# Reading a minibinder's interface with a dihydrofolate reductase family protein

The starting design is a 64-residue minibinder that rests a loop and its second and third helices against the target, a dihydrofolate reductase family protein from Massilicoli timonensis.

Target sequence: MKQMREVILYVCQSLDGYISDEAEKMDWMYGDDPTLPDLDYDTFIENVDTVLMGKRTYDIICQLSDEWPYAKQHTYVFTHQTNLKQEGITFLAQPIKDVIDALKKQEGKQIWLCGGASLIQQCIEQDLIDAYELFMIPVILGKGIPLFSSCPLKRLKLRTCQAKNGIVRLSYRRHSYDAA

Starting binder: SRARRREERRRPKAGGNDPVLFPFLYPIMRADIEELLAEGEAANPFAAQREVFEDFERVIRDSR

Computed backbone of the complex, before any changes:
């Protein structure tokens, strides 16, 4: 069986499909127990060697952490500020499709489409996501930034479904024999 | 043109406004919560989480 590098979407969302409320509050981001939810992060990140993110996501991480949290991965930051330099990080203005296509020609581990929401929406619209790891938070937000909007119909294949602490993890994959 | 300027004023604030998603924050939040508890600066895990979430919300809001 031929192993392919996969672009993985790994996000939380409300029951009604929002990845963020309009104010970007975090007070809804927990399950039945009001503690920091366990998203199986350590297992997830171990299988990732590449992280894709927008500039605002990069800036926020730098403001919130003294050390880059993804030092074991290579990070691509999509920005017009291509003169920036940091070990383990490539700053580029290329379309994300071109970067993903190039990465998939190499051997490697999984590619994490980290965010923000705009970059994710671009990848959904261009059908660039291979695996959907969705954590359904037990909340109805009523409004906010939806995960899916204005995209073509896509058929997905369910791989696993697990519930823990009122949060349901749904693992879907692209329904295609030729995902590359 | 006026139509283009109205369109530009109404466009989403995606660049400076692109929502930050919880999963990439998890390792940073976990480390901060553990530090607050270890240093005795929070009364319990719920208080530590609330403090970290409020701090993260402030930084995110101020970045817009």
């Amino acid at each position: 069986m031929k192993q392919m590098r996969e672009v993985i979407l790994y996000v939380c969302q409300s029951l009604d499909g929002y990845i963020s409320d309009e104010a970007e509050k975090m007070d809804w981001m927990y399950g039945d127990d009001p503690t920091l939810p366990d998203l199986d992060y350590d297992t997830f990140i171990e299988n990732v060697d590449t992280v894709l993110m927008g500039k605002r996501t990069y800036d926020i991480i730098c403001q919130l952490s003294d050390e880059w949290p993804y030092a074991k991965q290579h990070t691509y930051v999509f920005t017009h500020q291509t003169n920036l330099k940091q070990e383990g990080i490539t700053f580029l203005a290329q379309p994300i499709k071109d970067v993903i296509d190039a990465l998939k020609k190499q051997e490697g581990k999984q590619i994490w489409l980290c965010g923000g929401a705009s970059l994710i929406q671009q990848c959904i619209e261009q059908d660039l996501i291979d695996a959907y790891e969705l954590f359904m938070i037990p909340v109805i937000l009523g409004k906010g930034i939806p995960l899916f909007s204005s995209c073509p119909l896509k058929r997905l294949k369910l791989r696993t479904c697990q519930a823990k602490n009122g949060i349901v993890r749904l693992s879907y994959r692209r329904h295609s024999y030729d995902a590359a | 043109s006026r139509a283009r300027r109205r369109e530009e004023r109404r466009r989403p604030k995606a660049g400076g406004n692109d929502p930050v998603l919880f999963p990439f924050l998890y390792p940073i939040m976990r480390a901060d919560i553990e530090e607050l508890l270890a240093e005795g600066e929070a009364a319990n895990p719920f208080a530590a989480q609330r403090e970290v979430f409020e701090d993260f919300e402030r930084v995110i809001r101020d970045s817009r």

The binder's loop hydrogen-bonds through D18 to the target backbone at A117 and S118. Helix 2 lays mostly nonpolar side chains against target residues including Y10, L39 and Y41, while helix 3 covers target M26, L36 and L64. All structures and outcomes here are computed, not measured.

## Along helices 2 and 3

Is the S63Q candidate worth pursuing? Not for binding, which is predicted to be unchanged. Near the end of helix 3, serine hydrogen-bonds to target R56, whereas glutamine rests on target I60, apparently an even trade. The starting design remains the running best.

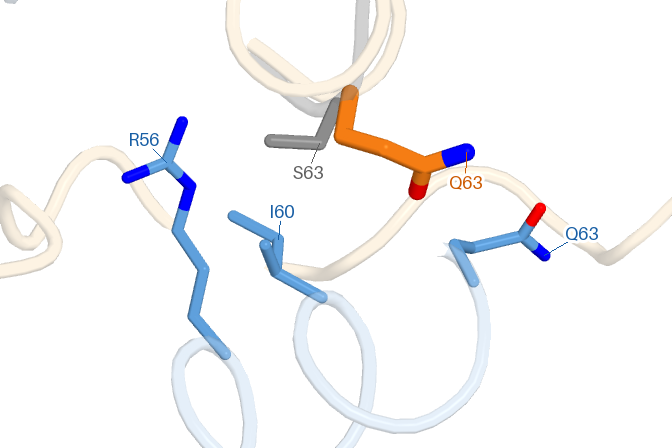
S63Q near target R56, I60 and Q63, with the old side chain gray, the new one orange and target residues blue. The close-ups each come from a single predicted structure, whose polar contacts are dashed; the text counts only contacts that most of the models share.

Which should bind more tightly, P23A or the running best? The prediction favors the running best by far. The helix 2 proline sits against target Y10, V11 and L39, and with alanine the binder cannot be placed reliably. Proline's rigid ring may support the helix's first turn, at least in this version of the binder.

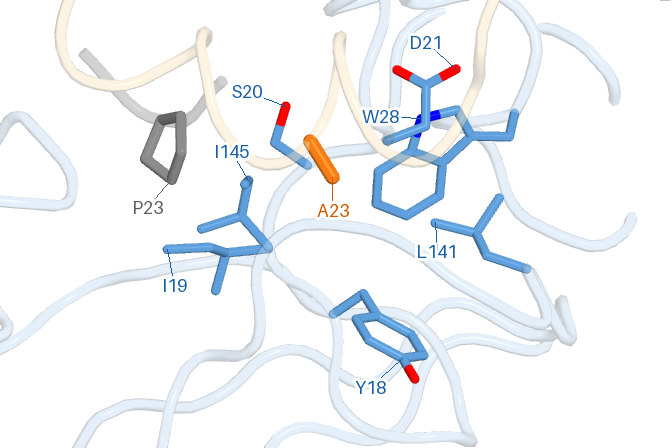
P23A laid onto the earlier pose, with target I19, S20 and W28.

Should you expect Q49L to boost binding? Yes, a large boost is predicted. In helix 3, glutamine hydrogen-bonds to the backbone of target P34 and L36. Leucine gives up those bonds and nestles against target Y30, T35 and L36, suggesting that this loop rewards nonpolar contact. Q49L is carried forward.

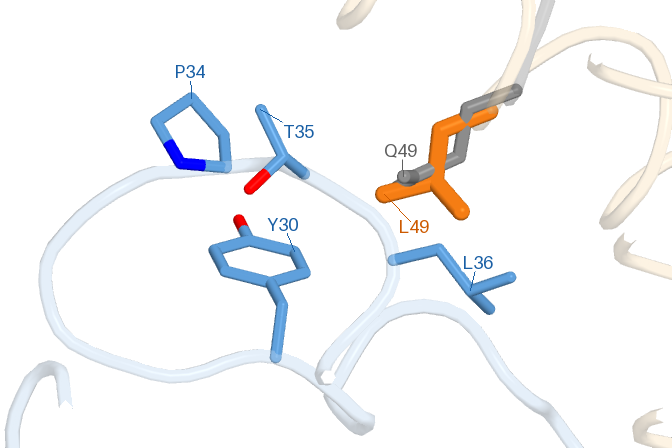
Q49L beside target Y30, P34, T35 and L36.

Is R58E with I60A worth pursuing? No, predicted binding is far worse, and no dependable pose emerges. In helix 3, R58 has no lasting target contact, while binder I60 touches the target's E24 and I60. Losing that bulk is a plausible cause, but the charge reversal could also matter.

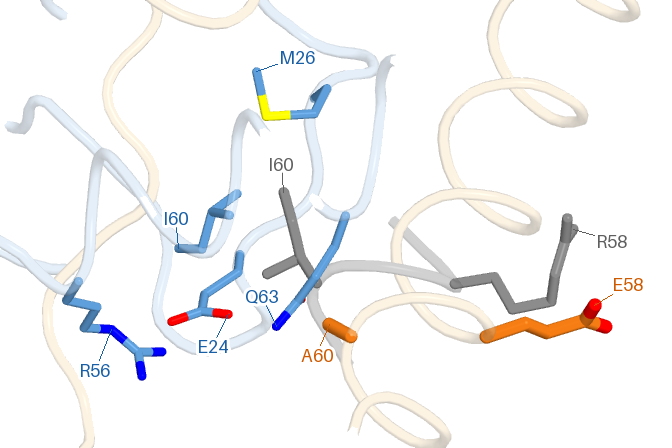
R58E and I60A, with target E24, R56 and I60.

## Around the target's acidic residues

Compare P19W plus R30Y with the running best: which binds more tightly? The running best, by a wide computed margin. In the binder's loop, tryptophan keeps proline's contacts with target E24 and A117 and exchanges S20 for I145. In helix 2, tyrosine still touches target L36 but loses arginine's salt bridge to D42. Lost loop rigidity and lost charge pairing may both contribute.

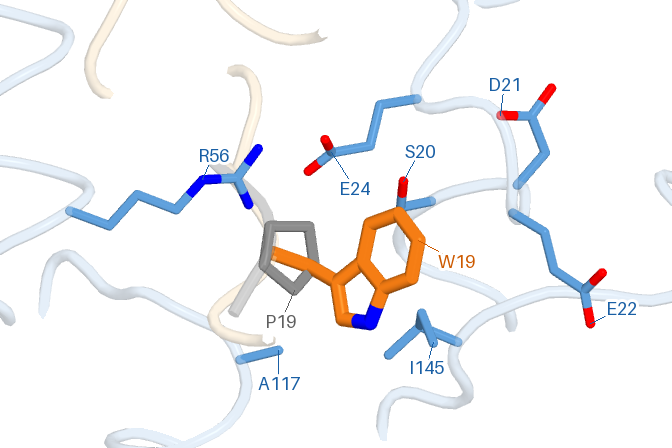
P19W among target S20, E24, A117 and I145.

Should R30H alone improve binding? No, a decline is predicted. Histidine also keeps the contact with target L36 and loses the bridge to D42. It is shorter than arginine and mostly uncharged, so this site appears to prefer a long, positive side chain.

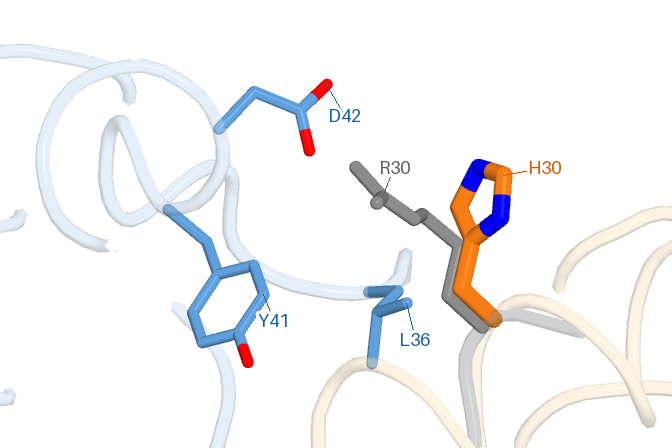
R30H near target L36, Y41 and D42.

Is E57F worth pursuing for binding? No, the prediction is about level. The helix 3 glutamate hydrogen-bonds to the backbone of target M26 and D27, but lies near D27's negative charge. Phenylalanine leans on target A23, E24 and K25 instead. New packing and relief from repulsion may offset the lost bonds.

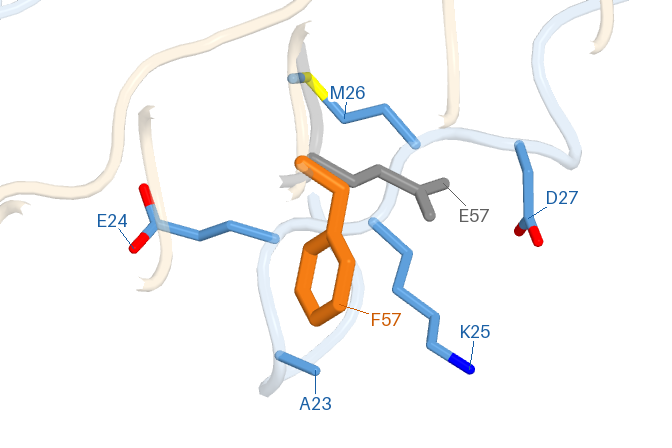
E57F along target A23 through D27.

## Helix 3 and the target's long loop

Which binds more tightly, F46A with I60L or the running best? The candidate is predicted to, and both helix 3 mutations are carried forward. Alanine touches target P34, as phenylalanine does. Leucine keeps isoleucine's contacts with target E24 and I60, and its backbone gains a hydrogen bond to target R56. Binder R6 and R9 also bond to the target backbone at L64 and Q63. Neither mutation can be credited alone.

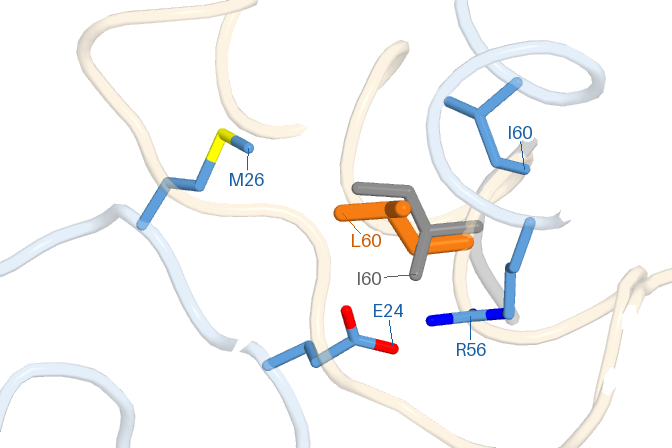
I60L among target E24, M26, R56 and I60.

Should you expect a boost from E57P? No, expect a steep decline. Proline touches only target K25, giving up glutamate's bonds to M26 and D27. Since phenylalanine loses those bonds at no net cost, the likelier problem is proline distorting helix 3.

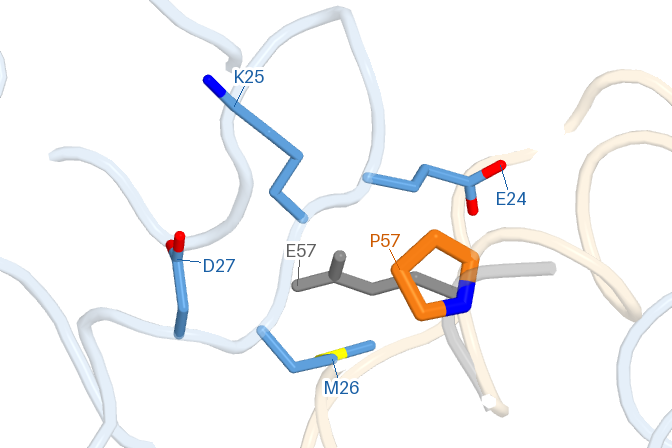
E57P beside target K25, M26 and D27.

## Helix 2 and its neighbors

Is I33F worth pursuing? Not for binding, which is modelled as about the same. Both side chains rest on target L36, and the larger ring finds no additional partner.

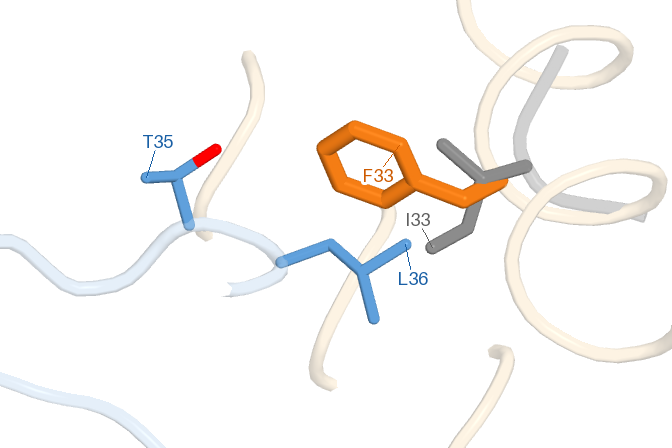
I33F near target T35 and L36.

Set D18H plus Y26H against the running best: which binds more tightly? The running best is predicted to. In the loop, H18 gains a hydrogen bond to target E24 but loses aspartate's side-chain bonds to the backbone of A117 and S118. Those residues begin a target helix, where negative charge is generally welcome. Binder H26 keeps tyrosine's bonds to the backbone of target P37 and D38 but packs less extensively. Either change could be responsible.

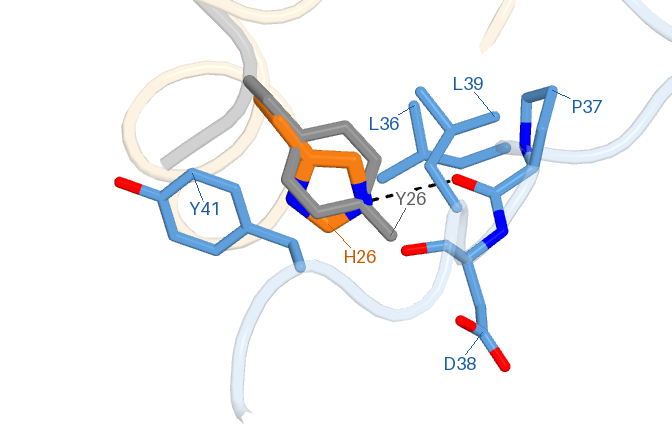
Y26H with target L36, P37, D38, L39 and Y41.

Should F24A strengthen binding? Yes, a gain is predicted, and it joins the running best. Phenylalanine presses against target T57, W112, C114 and G115, while alanine keeps only the backbone hydrogen bond to Y70. Meanwhile, binder L21 reaches target I120 and binder F22 reaches target M26. The smaller residue may let its neighbors settle, though the contacts do not fully explain the gain.

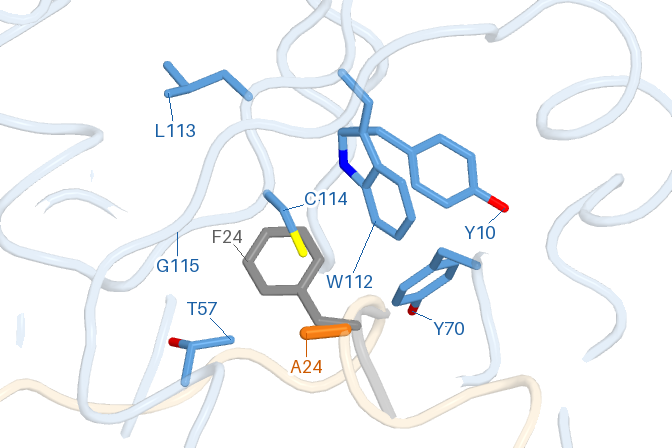
F24A facing target T57, Y70, W112 and C114.

Is P23A with F53M worth pursuing? Not for binding, which is computed to stay level. Alanine keeps proline's contact with target Y10 but loses V11. In helix 3, methionine keeps phenylalanine's contacts with target M26 and M29 but loses D27. The contrast with P23A alone suggests that context matters: F53M or the mutations already adopted may compensate.

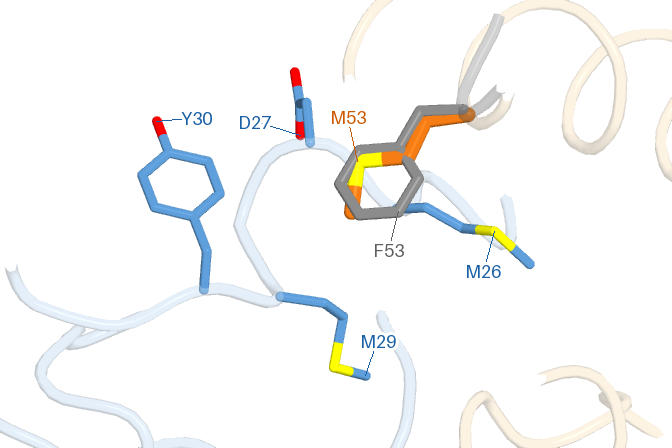
F53M beside target M26, D27 and M29.

## The binder's loop along a target helix

Which binds more tightly, A14S or the running best? Neither, as the predictions look equivalent. Alanine lies against target D59 and I60, while serine only grazes R56 and D59, so this position seems to contribute little.

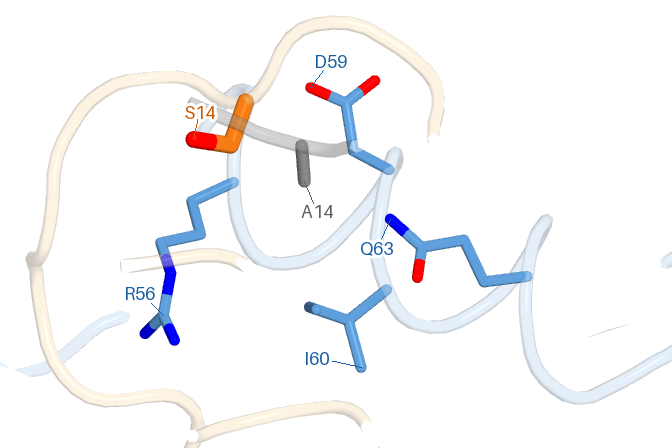
A14S near target R56, D59 and I60.

Should you expect R11N to boost binding? No, expect no change. Arginine hydrogen-bonds to the backbone of target C62, and asparagine finds no stable partner. That bond appears dispensable.

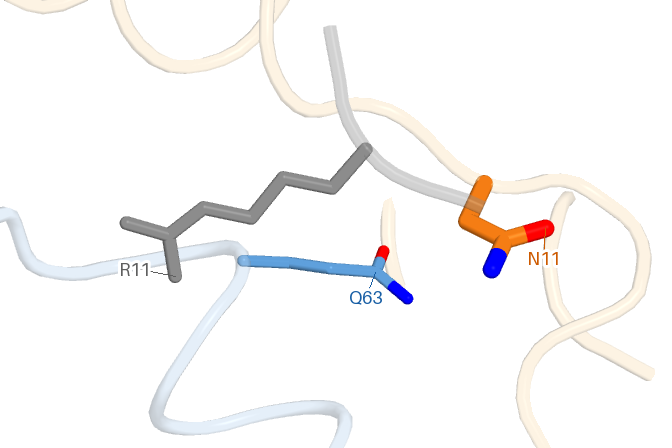
R11N near target Q63, with the old binder laid onto the new pose.

## The whole interface

The best design overall carries F24A, F46A, Q49L and I60L. It is predicted to bind far better than the start, with a confidently modelled interface.

Final binder: SRARRREERRRPKAGGNDPVLFPALYPIMRADIEELLAEGEAANPAAALREVFEDFERVLRDSR

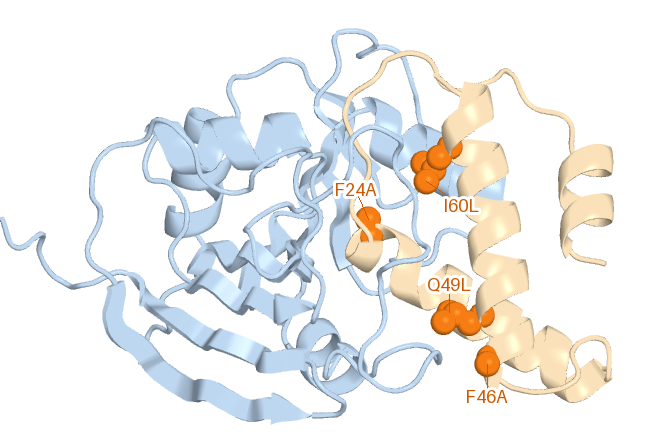
The final complex, with the target pale blue, the binder pale orange and side chains that differ from the start as orange spheres.

The predictions favor leucine at binder position 49 against target Y30, T35 and L36, a small side chain at 24, and arginine at 30 to pair with target D42. They favor leucine at 60 together with alanine at 46. They also support keeping binder D18, P19 and Y26, although that evidence comes from paired mutations.

Binder positions 11, 14, 33 and 63 tolerate the substitutions tried, without benefit. The predictions argue against proline at 57 and against losing the positive charge at 30. They suggest caution in shrinking position 60 or replacing P23, whose importance appears to depend on the rest of the binder.